Substitutions in a nanobody against a putative L-lactate dehydrogenase operon regulatory protein

An aspartate lying just beyond a small nonpolar patch marks the helical binding site on this target, a putative L-lactate dehydrogenase operon regulatory protein from Sphaerochaeta. All structures and binding outcomes here are computed, and none has been checked by experiment.

Target sequence: MSILIPWGECVTAVQPMRVVKSQKVSAQVYEQLLAQIRNNTWPAGAKLPSENELRLQMGVSRISIREAMQKLTALGIVETRQGEGSFVKKVTSDSYRDMLFPMFMINKNSLQEILEYRLVMEVGIARIAAMKVTPAELAEMEAIVQRMENTDADVHSFAADDTLFHMAVAKATKNTMLINVCLFVQDLLSQSMESIVEHLGMRDGRYYHRLILEEMKKGNGEGAARAMHEHVAVTVDRVAELSEL

Starting nanobody: QVQLVESGGGLVQAGDSLRLACAASGITISKYVLGWFRQAPGKEREYIARIFRKSGITYYADSVKGRYTISRDNAKNTAYLQMNSLKPEDTANYYCAARREAVPEPEFSNADYWGQGTQVTVSS

Predicted structure:
């Protein structure tokens, strides 16, 4: 049997893999509820059937339904509103943060690792963004860069504008996957960004944000990528020196 | 007192290779961004390459990219510039430079220390 499933579609015409091992009933409930959400039978914002309705429909105990719902809630897929029921959450950068942030808070070496992740990912993001950016998006970036170039910017404002510029570059890719992951990483970094600006100053950021923006205005993907690579690499190098103090 | 002493220059034919060395004393080069510049007669000094302190990330001017390789040997306190496929246009006095911190390329021209230079002449 060799039926191929088209890439990107939620359609099964495949031979059933129906050998089912013994599983907790709550795990089977969880999988069915997730399937309804994944298949968009219950889109973002939709209200799920009540626990009692699900119990009756699925022929299982209330405890099994509750366990499955609690798992969906803990994963940030569903939220329960007291007195109103349970709803499918919209997936946003906050959703990624809520799932992953506790693990990053435990990891004591995460700043250097976040910056190295940026060195890889933001370079490719800049390359793509330069080829897709619109005049309106360039105007937004220009306004951010002009604020950063003002000599009276304080540490807080400069750090905030650094985050806004990198987020604007990611948004210009028009790739939801790149945007959401980049925004999560920027949120993680924001906790350290004021400290970074305080210790490293603003000169490098002013130079590189302008350079990246000028390459994006030209539609020069490779030029934007090179400028972003240098921007992040200088930061990585200088932060590594501070860590040894 | 800090010194950067370049060596390895000379007269070569187009298409040849040379390796320049920059021996440092008075500083520990592992704490510095190292780089190379060149100055042809009648022209401004031109940035060629640099290598970062800890990451070892390298950057090159477009005029030499793919032909030149910067490296360092921290144990010998020495930086190197491997120059391949040399052209007559590469004829210049070559200078080693050291700067304490990583900075944007334009700011690297304000290096903390400079060598005296070594002449490279490429005949056609």
């Amino acid at each position: 049997m060799s039926i191929l499933i088209p890439w990107g579609e939620c359609v099964t015409a495949v031979q059933p893999m129906r050998v089912v091992k013994s599983q907790k009933v709550s795990a089977q409930v969880y999988e069915q509820l997730l399937a309804q959400i994944r298949n968009n039978t219950w889109p973002a914002g939709a209200k799920l059937p009540s626990e009692n309705e699900l119990r009756l429909q699925m022929g299982v105990s209330r405890i099994s339904i509750r366990e499955a719902m609690q798992k969906l809630t803990a994963l940030g897929i569903v939220e329960t509103r007291q007195g109103e029921g349970s709803f499918v959450k919209k997936v946003t950068s906050d959703s990624y943060r809520d799932m992953l942030f506790p693990m990053f808070m435990i990891n004591k070496n995460s700043l250097q690792e976040i910056l190295e992740y940026r060195l890889v990912m933001e370079v490719g993001i800049a390359r793509i963004a330069a080829m897709k950016v619109t005049p309106a998006e360039l105007a937004e970036m220009e306004a951010i860069v002009q604020r950063m170039e003002n000599t009276d910017a304080d540490v807080h404002s400069f750090a905030a504008d650094d985050t806004l510029f990198h987020m604007a570059v990611a948004k210009a890719t028009k790739n939801t996957m790149l945007i959401n992951v980049c925004l999560f990483v920027q949120d993680l970094l924001s906790q350290s960004m004021e400290s970074i600006v305080e210790h490293l100053g603003m000169r490098d950021g002013r130079y590189y944000h302008r350079l990246i923006l000028e390459e994006m205005k030209k539609g020069n993907g490779e030029g934007a990528a090179r400028a972003m690579h240098e921007h992040v690499a200088v930061t990585v190098d200088r932060v590594a020196e501070l860590s040894e103090l | 007192q800090v010194q950067l002493v370049e060596s390895g220059g000379g007269l070569v034919q187009a298409g040849d290779s040379l390796r320049l060395a920059c021996a440092a004393s008075g500083i520990t080069i592992s704490k510095y961004v190292l780089g190379w510049f060149r100055q042809a007669p009648g022209k401004e000094r031109e940035y060629i390459a640099r290598i970062f302190r800890k990451s070892g990330i390298t950057y090159y001017a477009d005029s030499v990219k793919g032909r030149y390789t910067i490296s360092r040997d921290n144990a010998k306190n020495t930086a190197y510039l491997q120059m391949n496929s040399l052209k007559p246009e590469d004829t210049a006095n070559y200078y080693c430079a050291a700067r304490r911190e990583a900075v944007p390329e334009p700011e690297f021209s304000n290096a903390d220390y400079w060598g005296q230079g070594t002449q490279v002449t490429v005949s056609s």

Numbering is sequential along each chain, with no antibody scheme applied. The binder's CDR2 lies along the target helix bearing that aspartate, Asp237, while CDR3 reaches toward target residues Arg203 to Tyr208. Each candidate is built on and compared with the incumbent, the best design so far.

P104T counts as a predicted loss for binding. The binder's Pro104, in CDR3, rests against the target's Asp204, Tyr207 and Tyr208, whereas the threonine variant cannot be placed reliably. Proline probably serves both to stiffen the loop and to offer a nonpolar ring to the tyrosines.

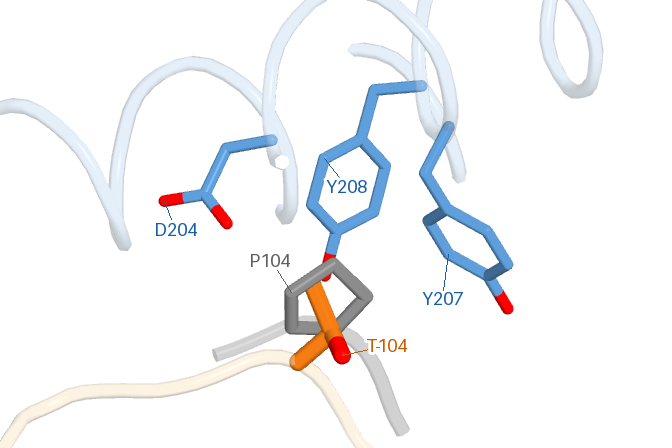
P104T near target Asp204, Tyr207 and Tyr208, with the old side chain gray, the new one orange and target residues blue. The close-ups each come from a single predicted structure, whose polar contacts are dashed; the description keeps to bonds found in a majority of the models.

Once F52Y/P104H is introduced, the binder is predicted to be weaker. Its Phe52, in CDR2, covers the target's Ala233, Val234 and Asp237, and the candidate adds a hydroxyl there while again removing the proline. The binding mode becomes uncertain, and either substitution could be responsible.

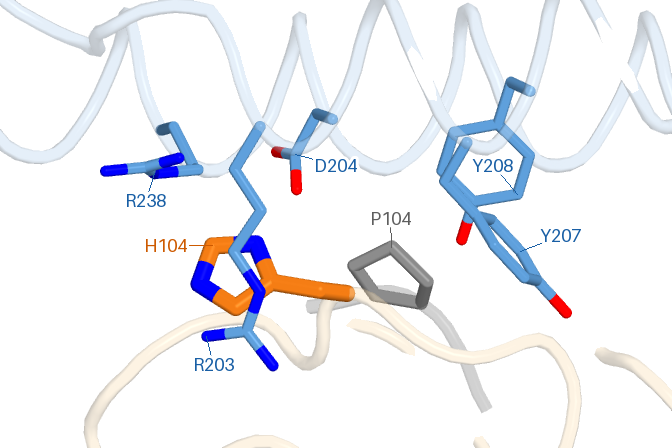
P104H near target Asp204, Tyr207 and Tyr208.

I57M/E107K is predicted to reduce affinity relative to the incumbent. The binder's Ile57 (CDR2) contacts target His229, and its Glu107 (CDR3) contacts target Arg203. No dependable complex emerges. A lysine beside that arginine may be repelled, although the more flexible methionine could also contribute.

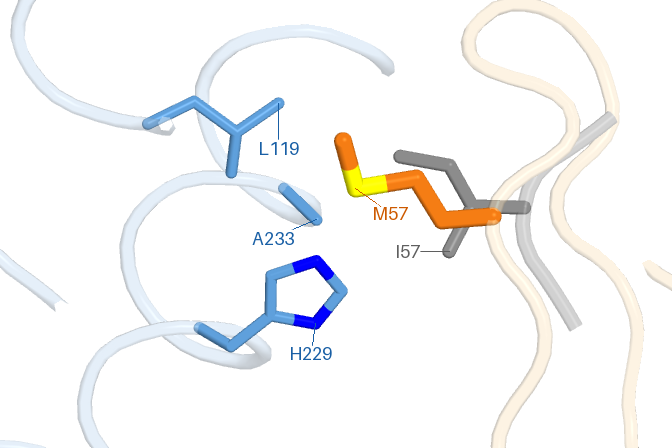
I57M near target Leu119, His229 and Ala233.

With F52T/I57V/R99Y, computed affinity is lowered. Replacing the binder's Arg99, in CDR3, removes a positive charge close to target Arg203, but both CDR2 side chains shrink and the binder's position is left unresolved. Lost nonpolar contact may outweigh any electrostatic relief.

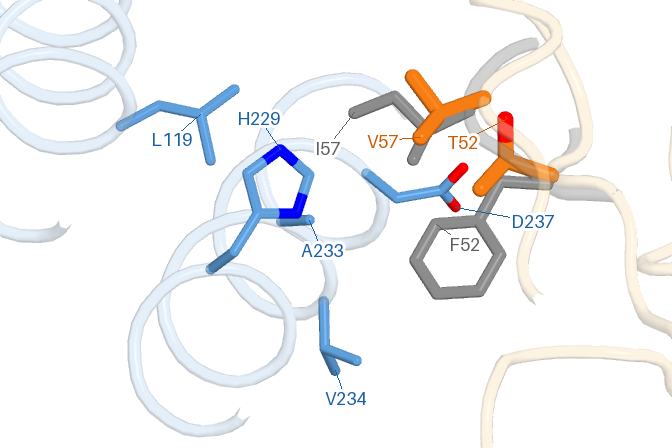
F52T/I57V laid onto the earlier design's pose, near target His229, Ala233, Val234 and Asp237.

The model indicates that R53V/Y59R/E101D weakens the interface. In the incumbent, Arg53 (CDR2) forms a salt bridge with target Asp237, Tyr59 (CDR2) hydrogen-bonds to target His229, and Glu101 (CDR3) pairs with target Arg238. The candidate alters all these side chains and has no trustworthy placement, so their effects cannot be separated.

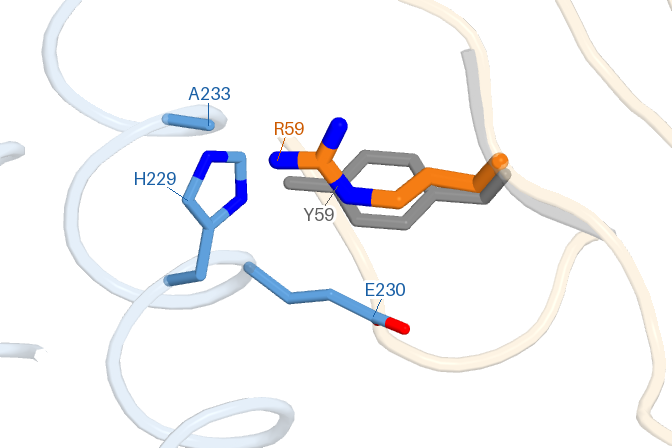
Y59R laid onto the earlier design's pose, near target His229, Glu230 and Ala233.

F52Y alone is a predicted setback. The added hydroxyl is enough to leave the complex poorly defined, even with the binder's Pro104 intact. The surface at target Ala233 and Val234 may lack room for a longer side chain with a polar tip.

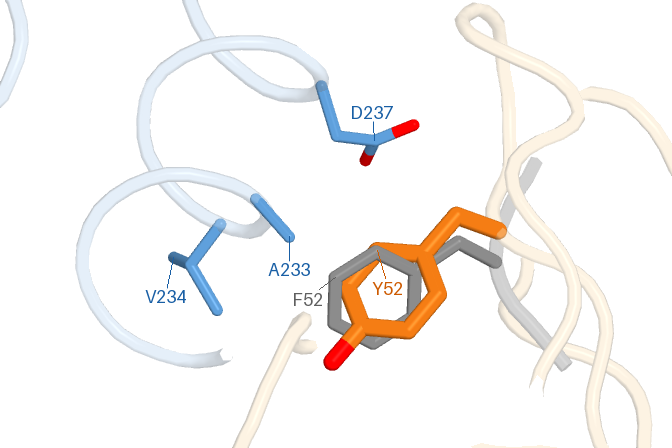
F52Y near target Ala233, Val234 and Asp237.

Y59L counts as a predicted gain for binding and is carried forward. Leucine gives up the tyrosine's hydrogen bonds to target His229 but stays against Glu230. Elsewhere, the binder's Ser55 gains a hydrogen bond to Asp237 and its Ile57 reaches Val236. Binder Lys65 moves away from the similarly charged target Arg226, although Arg50 loses its salt bridge to Glu230. The smaller side chain may let CDR2 settle more favorably along the helix.

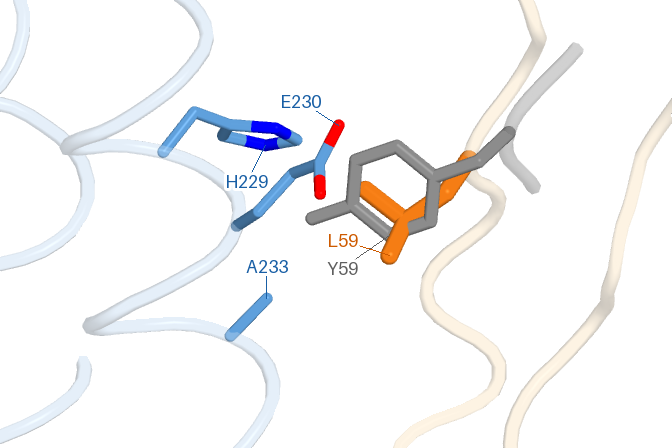
Y59L near target His229, Glu230 and Ala233.

Once F52L/V103T is introduced, the binder is predicted to be tighter, and this candidate becomes the incumbent. Leu52 keeps the contacts with target Ala233 and Asp237 but not Val234. In CDR3, Val103 only grazes target Tyr208 and Val234, whereas Thr103 lies against Arg203. Binder Ile57 loses its contact with Val236. A compact hydrophobe at 52 and a more polar neighbor for the arginine are both plausible benefits, but neither is tested alone.

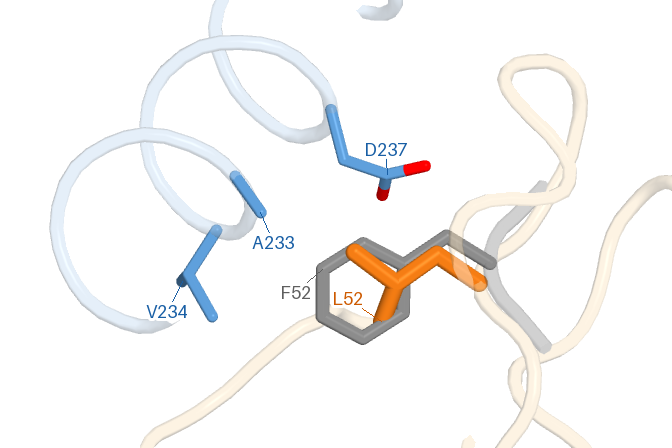
F52L near target Ala233, Val234 and Asp237.

S55T is predicted to reduce affinity and is not kept. This CDR2 threonine retains the serine's hydrogen bond to target Asp237, adds a backbone hydrogen bond and touches Val236, while binder Lys54 gains contacts with Asp237 and Ala240. However, binder Arg53 loses its salt bridge and backbone hydrogen bond to Asp237 and pairs with Glu241 instead. That exchange may cost more than the threonine supplies.

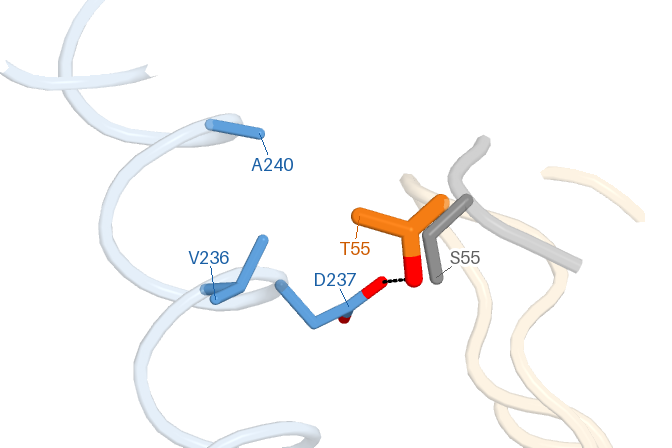
S55T near target Val236, Asp237 and Ala240.

With L52P/I57L, computed affinity is sharply lowered. The incumbent's Leu52 and Ile57 both lean on target Ala233, and the candidate finds no credible seat. Proline may distort the CDR2 backbone, although the altered branching at 57 could also matter.

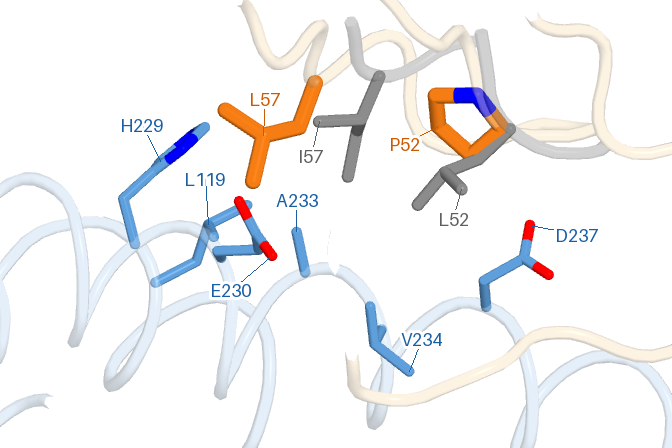
L52P/I57L laid onto the earlier design's pose, near target Ala233, Val234 and Asp237.

The model indicates that L34M/S55T/A102S strengthens the interface, and all three substitutions are retained. Position 34, in CDR1, has no persistent target contact before or after. In CDR3, Ser102 adds a hydrogen bond to target Asp237, which alanine merely touches. Thr55 makes the same contacts as before and binder Arg53 again switches to Glu241, but now keeps its backbone hydrogen bond to Asp237. Since S55T alone fares worse, the gain appears to need one or both companions, perhaps through fuller hydrogen bonding around the aspartate.

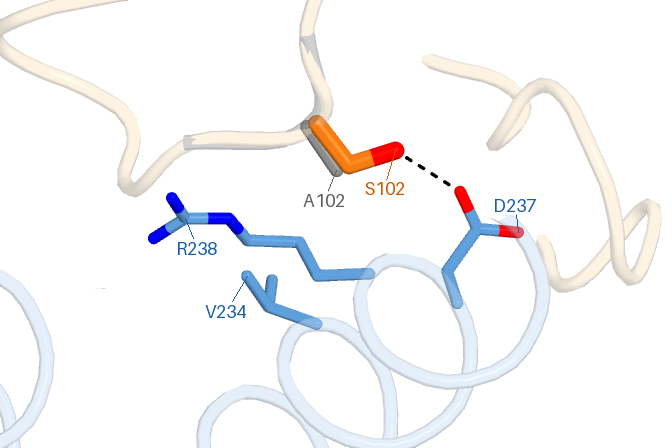
A102S near target Val234, Asp237 and Arg238.

K54A/E105V is a predicted improvement and becomes the incumbent. Ala54 forfeits the lysine's salt bridge to target Glu244 and its contact with Glu241, yet keeps the backbone hydrogen bond to Asp237 and the contact with Ala240. Position 105, in CDR3, is peripheral as either residue, with valine just brushing target Glu230. Meanwhile, binder Glu101 gains salt bridges to Arg203 and Arg238, and Ser102 hydrogen-bonds to Glu241. These may explain the gain, though neither substitution can be credited individually.

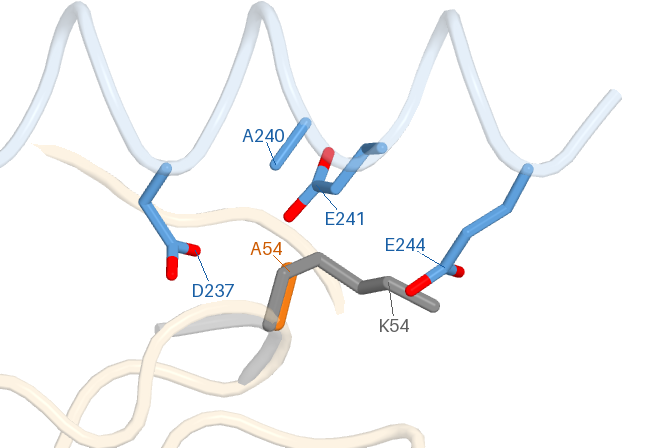
K54A near target Asp237, Ala240, Glu241 and Glu244.

I57F/V105W counts as a large predicted loss for binding. Phe57 extends beyond target Ala233 to Leu119 and Val236, while Trp105 only skims Tyr207 and Glu230. Binder Arg53 loses its backbone hydrogen bond to Asp237, and Ser102 its bond to Glu241. The added bulk may push the loops away from their polar partners.

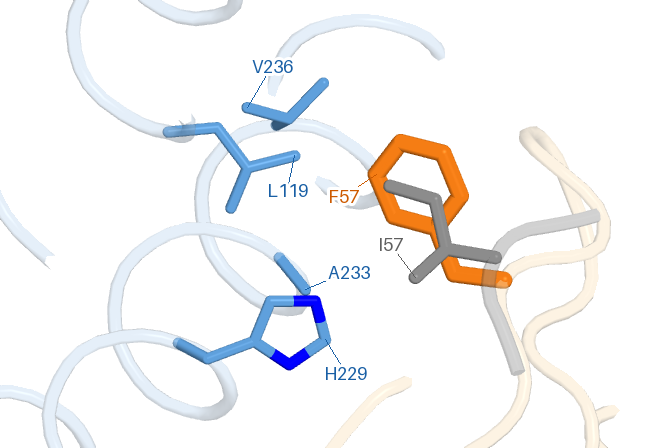
I57F near target Leu119, Ala233 and Val236.

Once P106Y is introduced, the binder is predicted to be far weaker. Tyrosine contacts target Tyr207 just as this CDR3 proline does, but binder Glu101 loses its salt bridges to Arg203 and Arg238. Binder Arg99 also moves away from Arg203, without evident compensation. The proline probably holds the loop in a shape that positions Glu101.

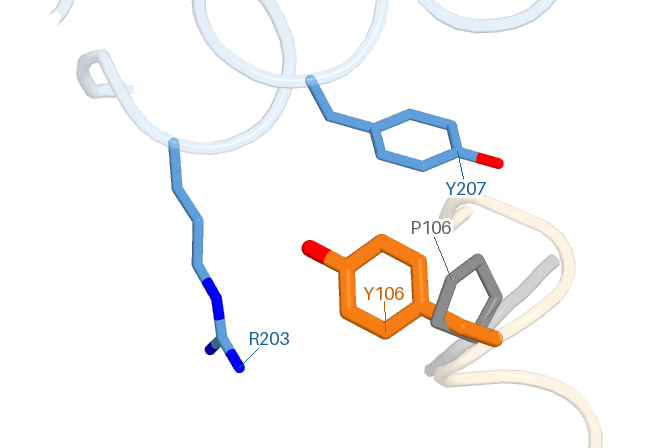
P106Y near target Arg203 and Tyr207.

T55R/L59G/E107R is predicted to reduce affinity greatly. It removes the binder's Thr55 hydroxyl from target Asp237, strips the Leu59 side chain from Glu230, and reverses the charge of Glu107, which forms a salt bridge with Arg203. The complex cannot be modelled reliably, and any of these changes could be the cause.

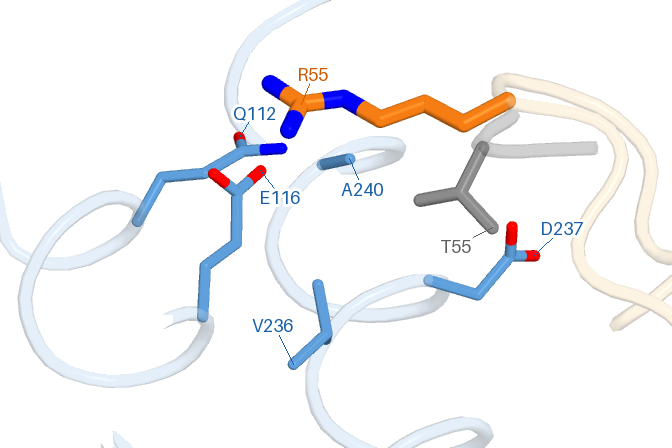
T55R laid onto the earlier design's pose, near target Val236, Asp237 and Ala240.

The best design overall carries L34M/F52L/K54A/S55T/Y59L/A102S/V103T/E105V. It is predicted to bind far better than the starting nanobody, with a well-defined interface.

Final nanobody: QVQLVESGGGLVQAGDSLRLACAASGITISKYVMGWFRQAPGKEREYIARILRATGITLYADSVKGRYTISRDNAKNTAYLQMNSLKPEDTANYYCAARRESTPVPEFSNADYWGQGTQVTVSS

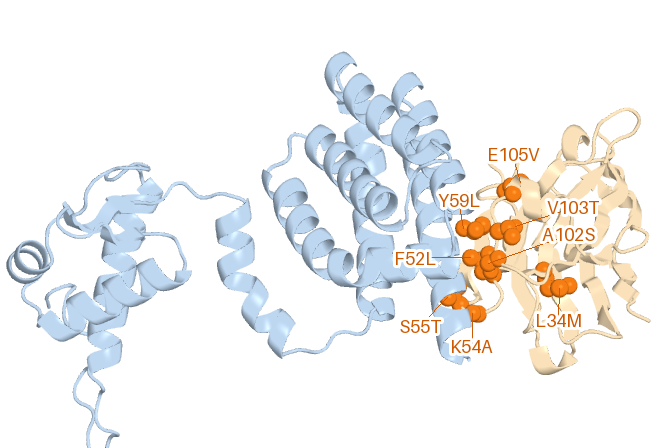
The final complex, with the target pale blue, the binder pale orange and side chains that differ from the start as orange spheres.

The predictions favor a binder that surrounds target Asp237 with hydrogen bonds, using the backbone at positions 53 to 55 and the small hydroxyl side chains of Thr55 and Ser102, although Thr55 is favored only in combination. Medium aliphatic residues suit the adjoining helix face: Leu52 and Ile57 at target Ala233, and Leu59 at Glu230. Alanine suffices at 54. Charges are best kept complementary, with binder Glu101 and Glu107 facing target Arg203, Glu101 also reaching Arg238, and binder Arg50, Arg53 and Asp62 pairing with target Glu230, Glu241 and Arg226, respectively.

The predictions also favor keeping the binder's Pro104 and Pro106 against the target surface around Tyr207, and avoiding tyrosine at 52. On weaker evidence from combined substitutions, they disfavor proline at 52, a positive charge at 107, and large aromatics at 57 and 105.